The target was the protein FliT from Paenibacillus.

Target sequence: MKTNITNQIEVWINDQLDLYNYALQIGDTDWQQQILDTLSQKDKYLQELYNEQENQRLWGQFNEINQAMLQLLEEIRTQALDREQLEAIRVKLSELKKRRLTIVHKINSVKVTPSSN

Starting nanobody, numbered sequentially along the chain: QVKLEESGGGLVQAGGSLRLSCAASERLFDTSRVAWFRQAPGAEREFVAVIRLGKGTTYYADSVKGRFTISRDNAKVTVYLQMNNLKREDTAVYFCAVLTLRRLGGILILYAYWGQGTQVTVSS

Here is the predicted structure of the unmutated complex.
Amino acid sequence: MKTNITNQIEVWINDQLDLYNYALQIGDTDWQQQILDTLSQKDKYLQELYNEQENQRLWGQFNEINQAMLQLLEEIRTQALDREQLEAIRVKLSELKKRRLTIVHKINSVKVTPSSN
Amino acid sequence: QVKLEESGGGLVQAGGSLRLSCAASERLFDTSRVAWFRQAPGAEREFVAVIRLGKGTTYYADSVKGRFTISRDNAKVTVYLQMNNLKREDTAVYFCAVLTLRRLGGILILYAYWGQGTQVTVSS
């Protein structure tokens, strides 16, 4: 998990430092200051990367659950199912609904609660 | 997101001239810098020239000073690189880059958008 974001922030830092070297070589002091300002926000940028990654992960789980539910509903609509088969699908749907609700609560909390690291 | 399209590359004899263009998909901020870089096969990417769009301030690598001129149109959508007295060592893929501020959540960071590049080949 942390390896991907760690690589992204390292690449971003190196890009800023390379740009800073160019700004030094050409004497562009406004550019130099902009890069220093950007680097001073490193910790905020890192937090935004973690928040975006967690949000994408949660929305991915949400979409997977919705696709599973749609597949079960399509089975009900298109197949000749007996009572036992219908009840089994209803139990699965109920379980998926509970998981979806849990994920929605987590999505809402990511916006205000930082991750454990 | 800014998309960049370079054009104007090609084959030219030593001593000749080419004019490269870098067209942005949208108008750029006055504080943006637009730069040209080049990369020959097997070499690292090399800075060529830069212009600050608002002030028009320009800077050049020593290897191109006096031969290349970077400029911009009044709409700040297109940046040009006029390359005169071309030499074989100028052969490279030339890349346009836009250096501008991007909003990411609650912060502004300096970010670079790169074009796909245009080939310049200088023959003897």

All structures here were computed rather than measured, so read every effect on binding as a prediction.

The first candidate carried T31R in the binder's CDR1. The starting design could not be placed reliably on FliT, so what T31 touched was unknown. Judged against the start, the variant's predicted hold was firmer, and it became the incumbent. R31 found no consistent partner on the target, so its contacts did not explain the gain.

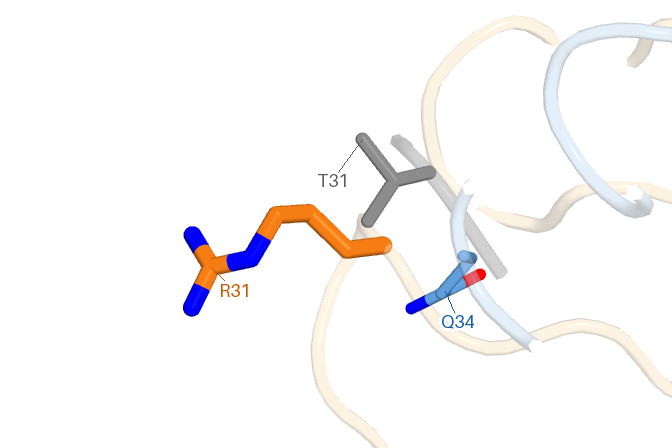
T31R near target Q34, with the old side chain in gray, the new one in orange and target residues in blue. Dashes in these pictures mark polar contacts in a single prediction; only those that persist from model to model count as bonds in the text.

Next, the binder was altered by G105Y, at a CDR3 glycine that grazed target E48. Its modelled grip loosened. The candidate had no dependable binding pose, perhaps because the loop needed glycine's flexibility or had no room for a ring.

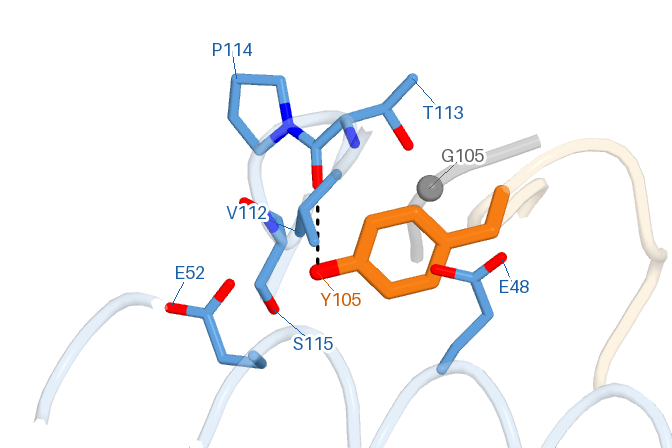
G105Y with target E48, E52 and V112 through S115.

R103L and G105M came together in CDR3, where R103 had no regular partner and G105 brushed target E48. On predicted binding, the advantage went to the incumbent. No clear pose emerged. The pair removed both a positive charge and a flexible glycine, and either loss could have mattered.

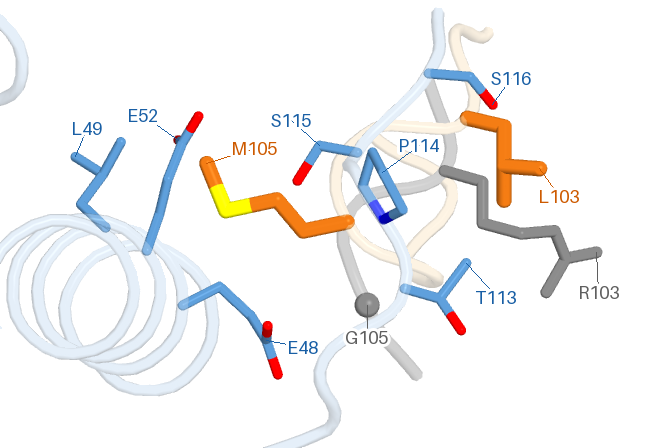
G105M and R103L with target E48, L49, E52 and T113 through S116.

Another CDR3 candidate combined L101Q and L104P. L101 had made glancing contact with target Q34, while L104 rested against target Y45, E48 and L49. Compared with the incumbent, the computed hold was looser, and the binder's placement became uncertain. Proline may have distorted the loop and given up leucine's packing, though its effect was not separated from the glutamine's.

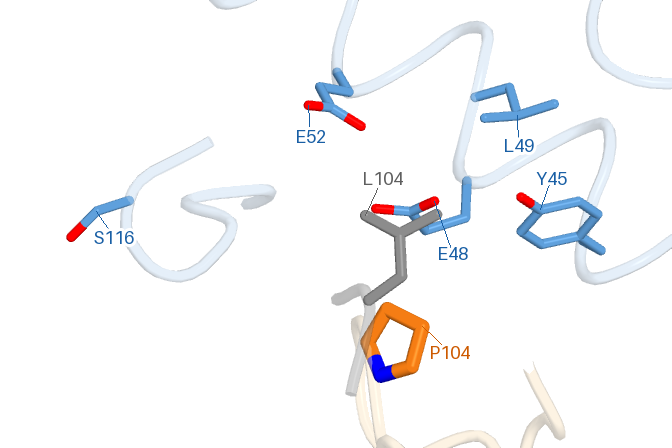
L104P with target Y45, E48, L49, E52 and S116.

G105L on its own put a branched hydrophobic side chain on the glycine beside target E48. The predicted grip slackened, and no trustworthy pose remained. Since leucine and tyrosine had each cost something here, the likely problem was giving up glycine's small size or backbone freedom.

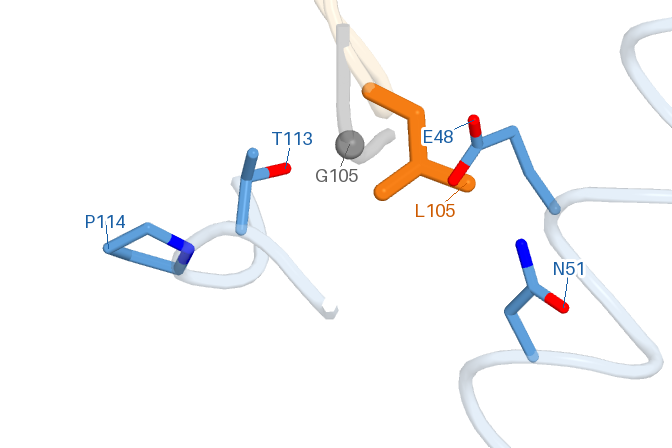
G105L, laid onto the earlier design's pose, with target E48, N51, T113 and P114.

R103S shortened and neutralized the CDR3 arginine that had no lasting contact with FliT. The binding prediction favored the incumbent. The candidate lacked a well-defined pose, and no direct contact of R103 accounted for that. Possibly its charge offered longer-range attraction to this acidic target, or its side chain helped shape the loop.

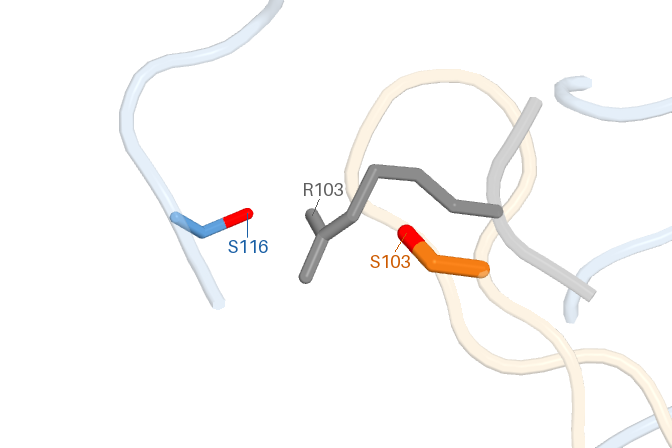
R103S with target S116.

R102Y was paired with G105H. The binder's R102 had no stable target partner, and G105 only skimmed target E48. Set against the incumbent, the expected hold was weaker. There was no reliable pose to inspect, but this was another candidate that surrendered a CDR3 arginine and the glycine at once.

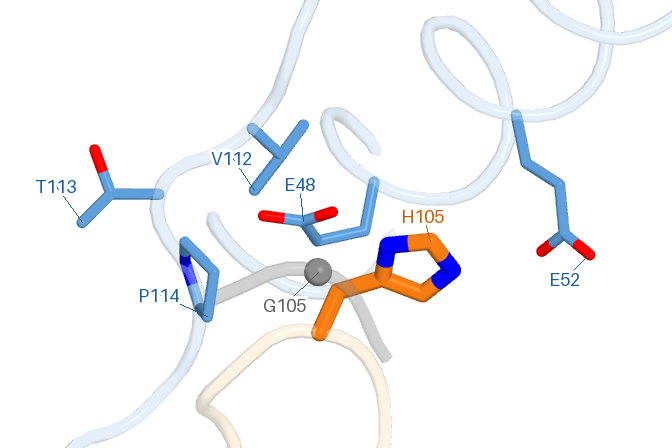
G105H with target E48, E52, V112, T113 and P114.

I107V and Y111A trimmed two CDR3 side chains. I107 had lain against target K44, Y45 and E48, and Y111 against target W12. The modelled grip loosened, and the binder no longer settled into a clear position. Both swaps removed surface that had met the target, so poorer packing was a plausible cause.

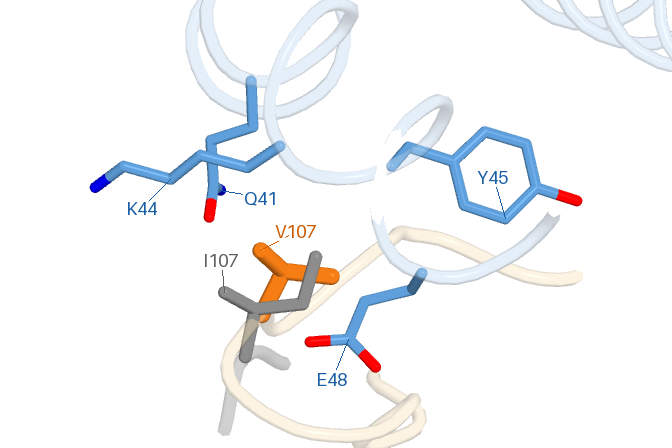
I107V with target Q41, K44, Y45 and E48.

R33L in CDR1 came with G106Y in CDR3. R33 had formed a salt bridge with target D28, leaned on W31 and hydrogen-bonded to Q34, while the binder's G106 just reached target E48. In predicted binding, the incumbent came out ahead. The pose became uncertain. Leucine could supply neither of arginine's polar interactions, which made R33L a suspect, although the added bulk at 106 could also have hurt.

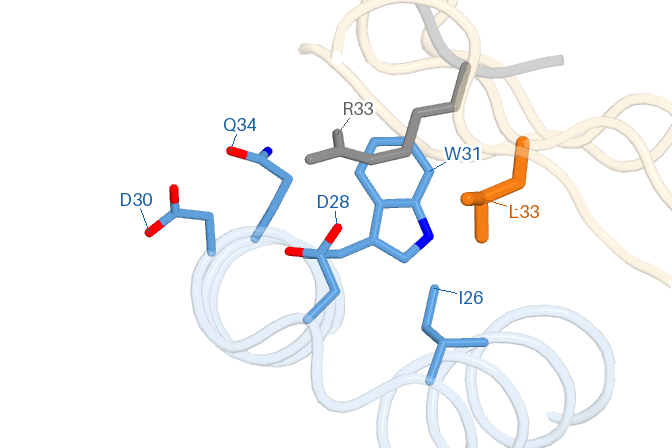
R33L with target I26, D28, D30, W31 and Q34.

L101G and G106T changed CDR3 residues in light contact with target Q34 and E48, respectively. Next to the incumbent, the computed hold was looser, with no convincing pose. Such faint contacts explained little, but adding a glycine in one place and removing one in another may have changed the loop's preferred shape.

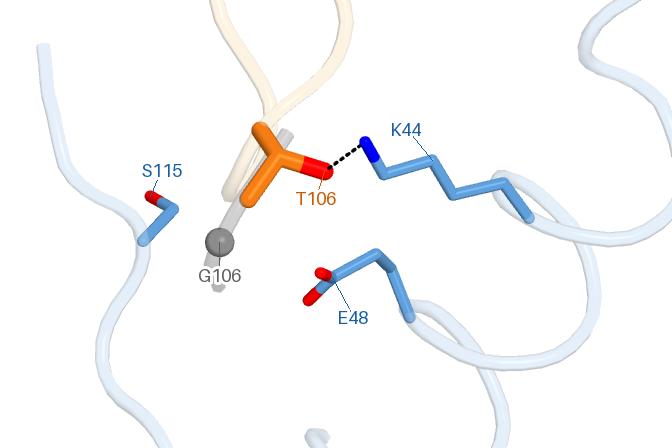
G106T with target K44, E48 and S115.

The binder was then altered by G105N and L108G. G105 sat at the edge of target E48, and L108, also in CDR3, had a backbone hydrogen bond with target Q41. The predicted grip weakened, and the candidate could not be placed with confidence. Glycine can still make backbone bonds, but it may have left that stretch too mobile, and the swap at 105 was a possible cause too.

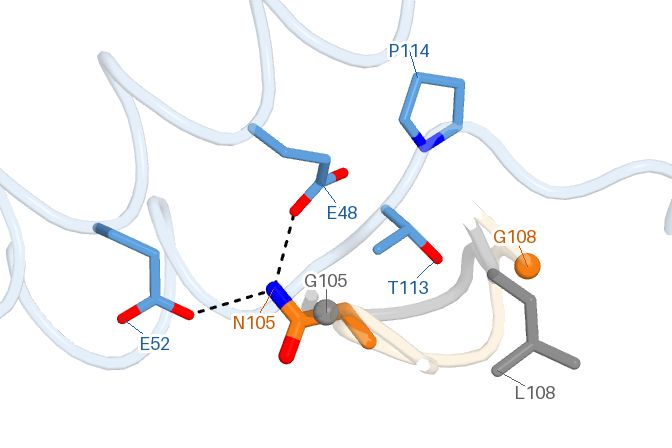
G105N and L108G with target E48, E52, T113 and P114.

L99Y and L108F made two CDR3 leucines aromatic. L99 had nestled against target L19 and W31, and L108 had its backbone bond with target Q41. On predicted binding, the advantage went to the variant by a wide margin, and both swaps joined T31R in the incumbent.

Y99 kept the leucine's partners, added packing with target Q16 and I35, and hydrogen-bonded to Q16, whereas F108 only grazed target Q41. Elsewhere, binder R31 gained a backbone hydrogen bond with target Q34, and binder V50 met target W31. Tyrosine seemed well suited to a hydrophobic patch with a polar rim, though this candidate could not divide the credit between the swaps.

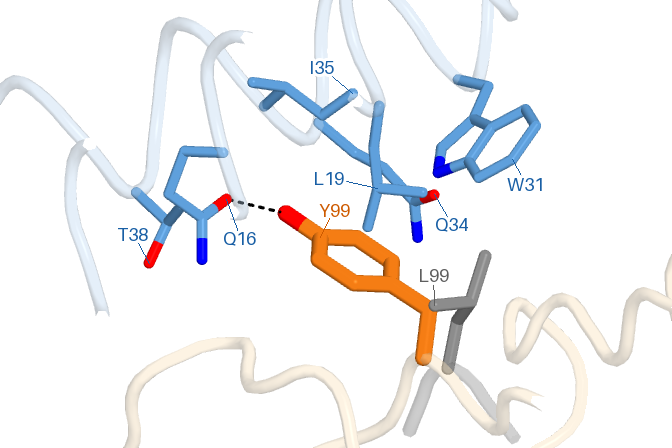
L99Y with target Q16, L19, W31, Q34, I35 and T38.

G105Y was tried on this new background, where the glycine lightly touched target E48 and V112. Judged against the incumbent, the predicted hold was far looser, and no credible pose survived. The changes elsewhere in CDR3 apparently had not relieved the need for a small, flexible residue here.

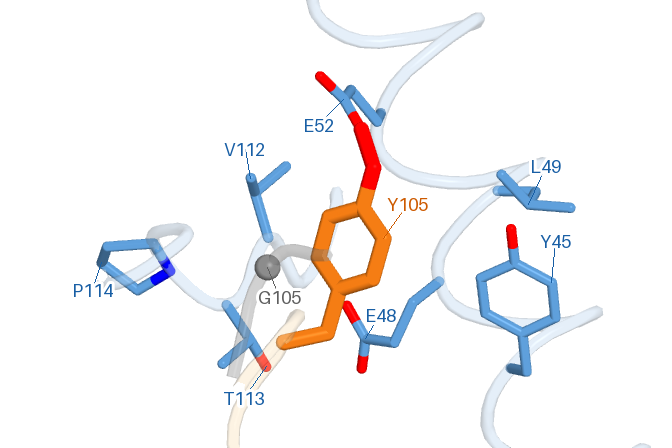
G105Y with target Y45, E48, L49, E52 and V112 through P114.

L110N and Y111I altered neighboring CDR3 positions. L110 had backbone hydrogen bonds with target W12 and Q16 and sat against Q34 and T38, while Y111 leaned on target W12. The modelled grip tightened, and both swaps were carried forward.

N110 kept the backbone bonds and the packing with target T38, to which it also hydrogen-bonded, and I111 lay against target Y45. Binder R45 gained a salt bridge with target D18, Y99 a hydrogen bond with target T38, and F108 a backbone bond with target Q41, although L104 lost touch with target L49. Richer hydrogen bonding around T38 may have helped, but neither swap was tested alone.

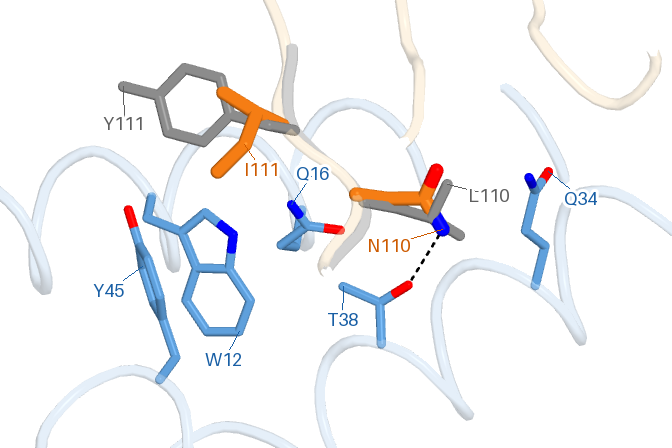
L110N and Y111I with target W12, Q16, Q34, T38 and Y45.

Y99R arrived with I111Q. Y99 had hydrogen-bonded to target Q16 and T38 and fitted among Q16, L19, W31, Q34 and I35, while I111 touched target Y45. The binding prediction favored the incumbent heavily, and the candidate had no dependable pose. Putting a charge into a largely hydrophobic patch was probably costly, and the polar swap at 111 may have added to that.

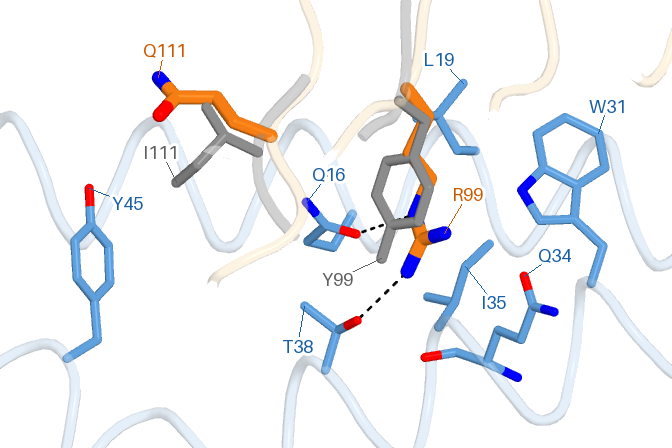
Y99R and I111Q with target Q16, L19, W31, Q34, I35, T38 and Y45.

Y99F removed only the hydroxyl from the tyrosine that bonded to target Q16 and T38. Against the incumbent, the computed hold was far looser. F99 still met target L19 and W31, but the hydrogen bonds and the rest of the packing were gone. Binder R31 lost its contacts with target Q34, and F37 came away from target L19. A hydrogen bond from R33 to target Q34 and packing of L104 on target L49 returned without making up the difference. This swap isolated the hydroxyl, which likely anchored the ring and helped seat the surrounding interface.

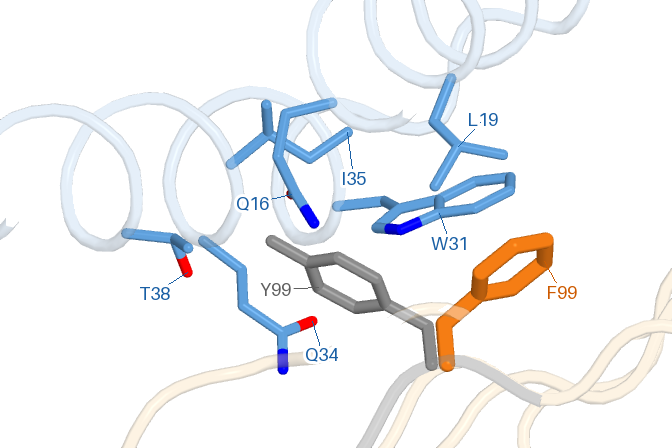
Y99F with target Q16, L19, W31, Q34, I35 and T38.

The binder was also altered by L104R with N110Y. L104 had rested on target Y45 and E48, while N110 had backbone bonds with target W12 and Q16 and both touched and hydrogen-bonded to T38. The predicted grip stayed about as it was, so the incumbent remained.

R104 kept contact with target Y45 and formed a salt bridge with E52. Y110 retained the backbone bonds, lay against target Q34 and T38, and hydrogen-bonded to Q34 in place of T38. Meanwhile, R31 lost its packing on target Q34, as did I111 on target Y45. The gains and losses may simply have cancelled.

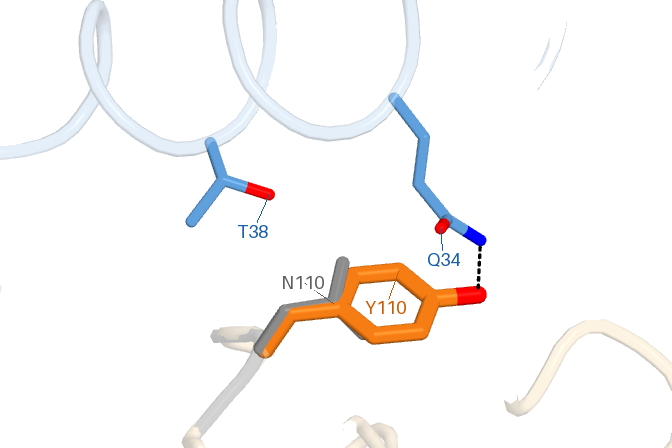
N110Y with target Q34 and T38.

The best design overall carried T31R, L99Y, L108F, L110N and Y111I. It was predicted to bind far better than the start, with moderate confidence in the modelled interface.

Final sequence: QVKLEESGGGLVQAGGSLRLSCAASERLFDRSRVAWFRQAPGAEREFVAVIRLGKGTTYYADSVKGRFTISRDNAKVTVYLQMNNLKREDTAVYFCAVYTLRRLGGIFINIAYWGQGTQVTVSS

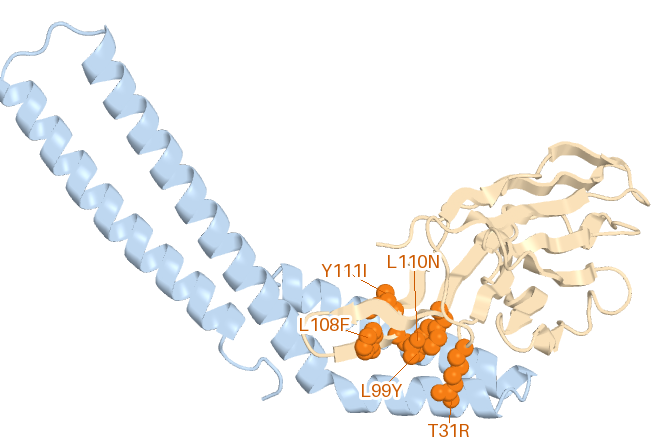
The final complex, with the target in pale blue, the binder in pale orange and the side chains that differ from the start as orange spheres.

For this face of FliT, the predictions most clearly favored tyrosine at binder position 99, with its ring against target L19, W31 and I35 and its hydroxyl within reach of Q16 and T38. Further along CDR3, they favored hydrophobic side chains at 107, 109 and 111 around target Y45, plus backbone hydrogen bonds from 108 to target Q41 and from 110 to target W12 and Q16. Positions 104 and 110 looked more permissive, since leucine with asparagine and arginine with tyrosine fared about equally.

Around that core, the favored design matched acidic target residues with arginines: binder R31, R33 and R52 at the target's D28 and D30 patch, and binder R45 at target D18. The binder's framework aromatics F37, F47 and W114 covered target L19, Y22 and I26 between them, though they were never varied.

The predictions argued against removing the hydroxyl at 99, putting bulk on G105 or trading R103 for serine. Candidates that put a charge at 99, placed proline at 104, removed R33, replaced G106 or trimmed the CDR3 packing residues also fell behind, but those swaps came in pairs, so the warnings are less certain.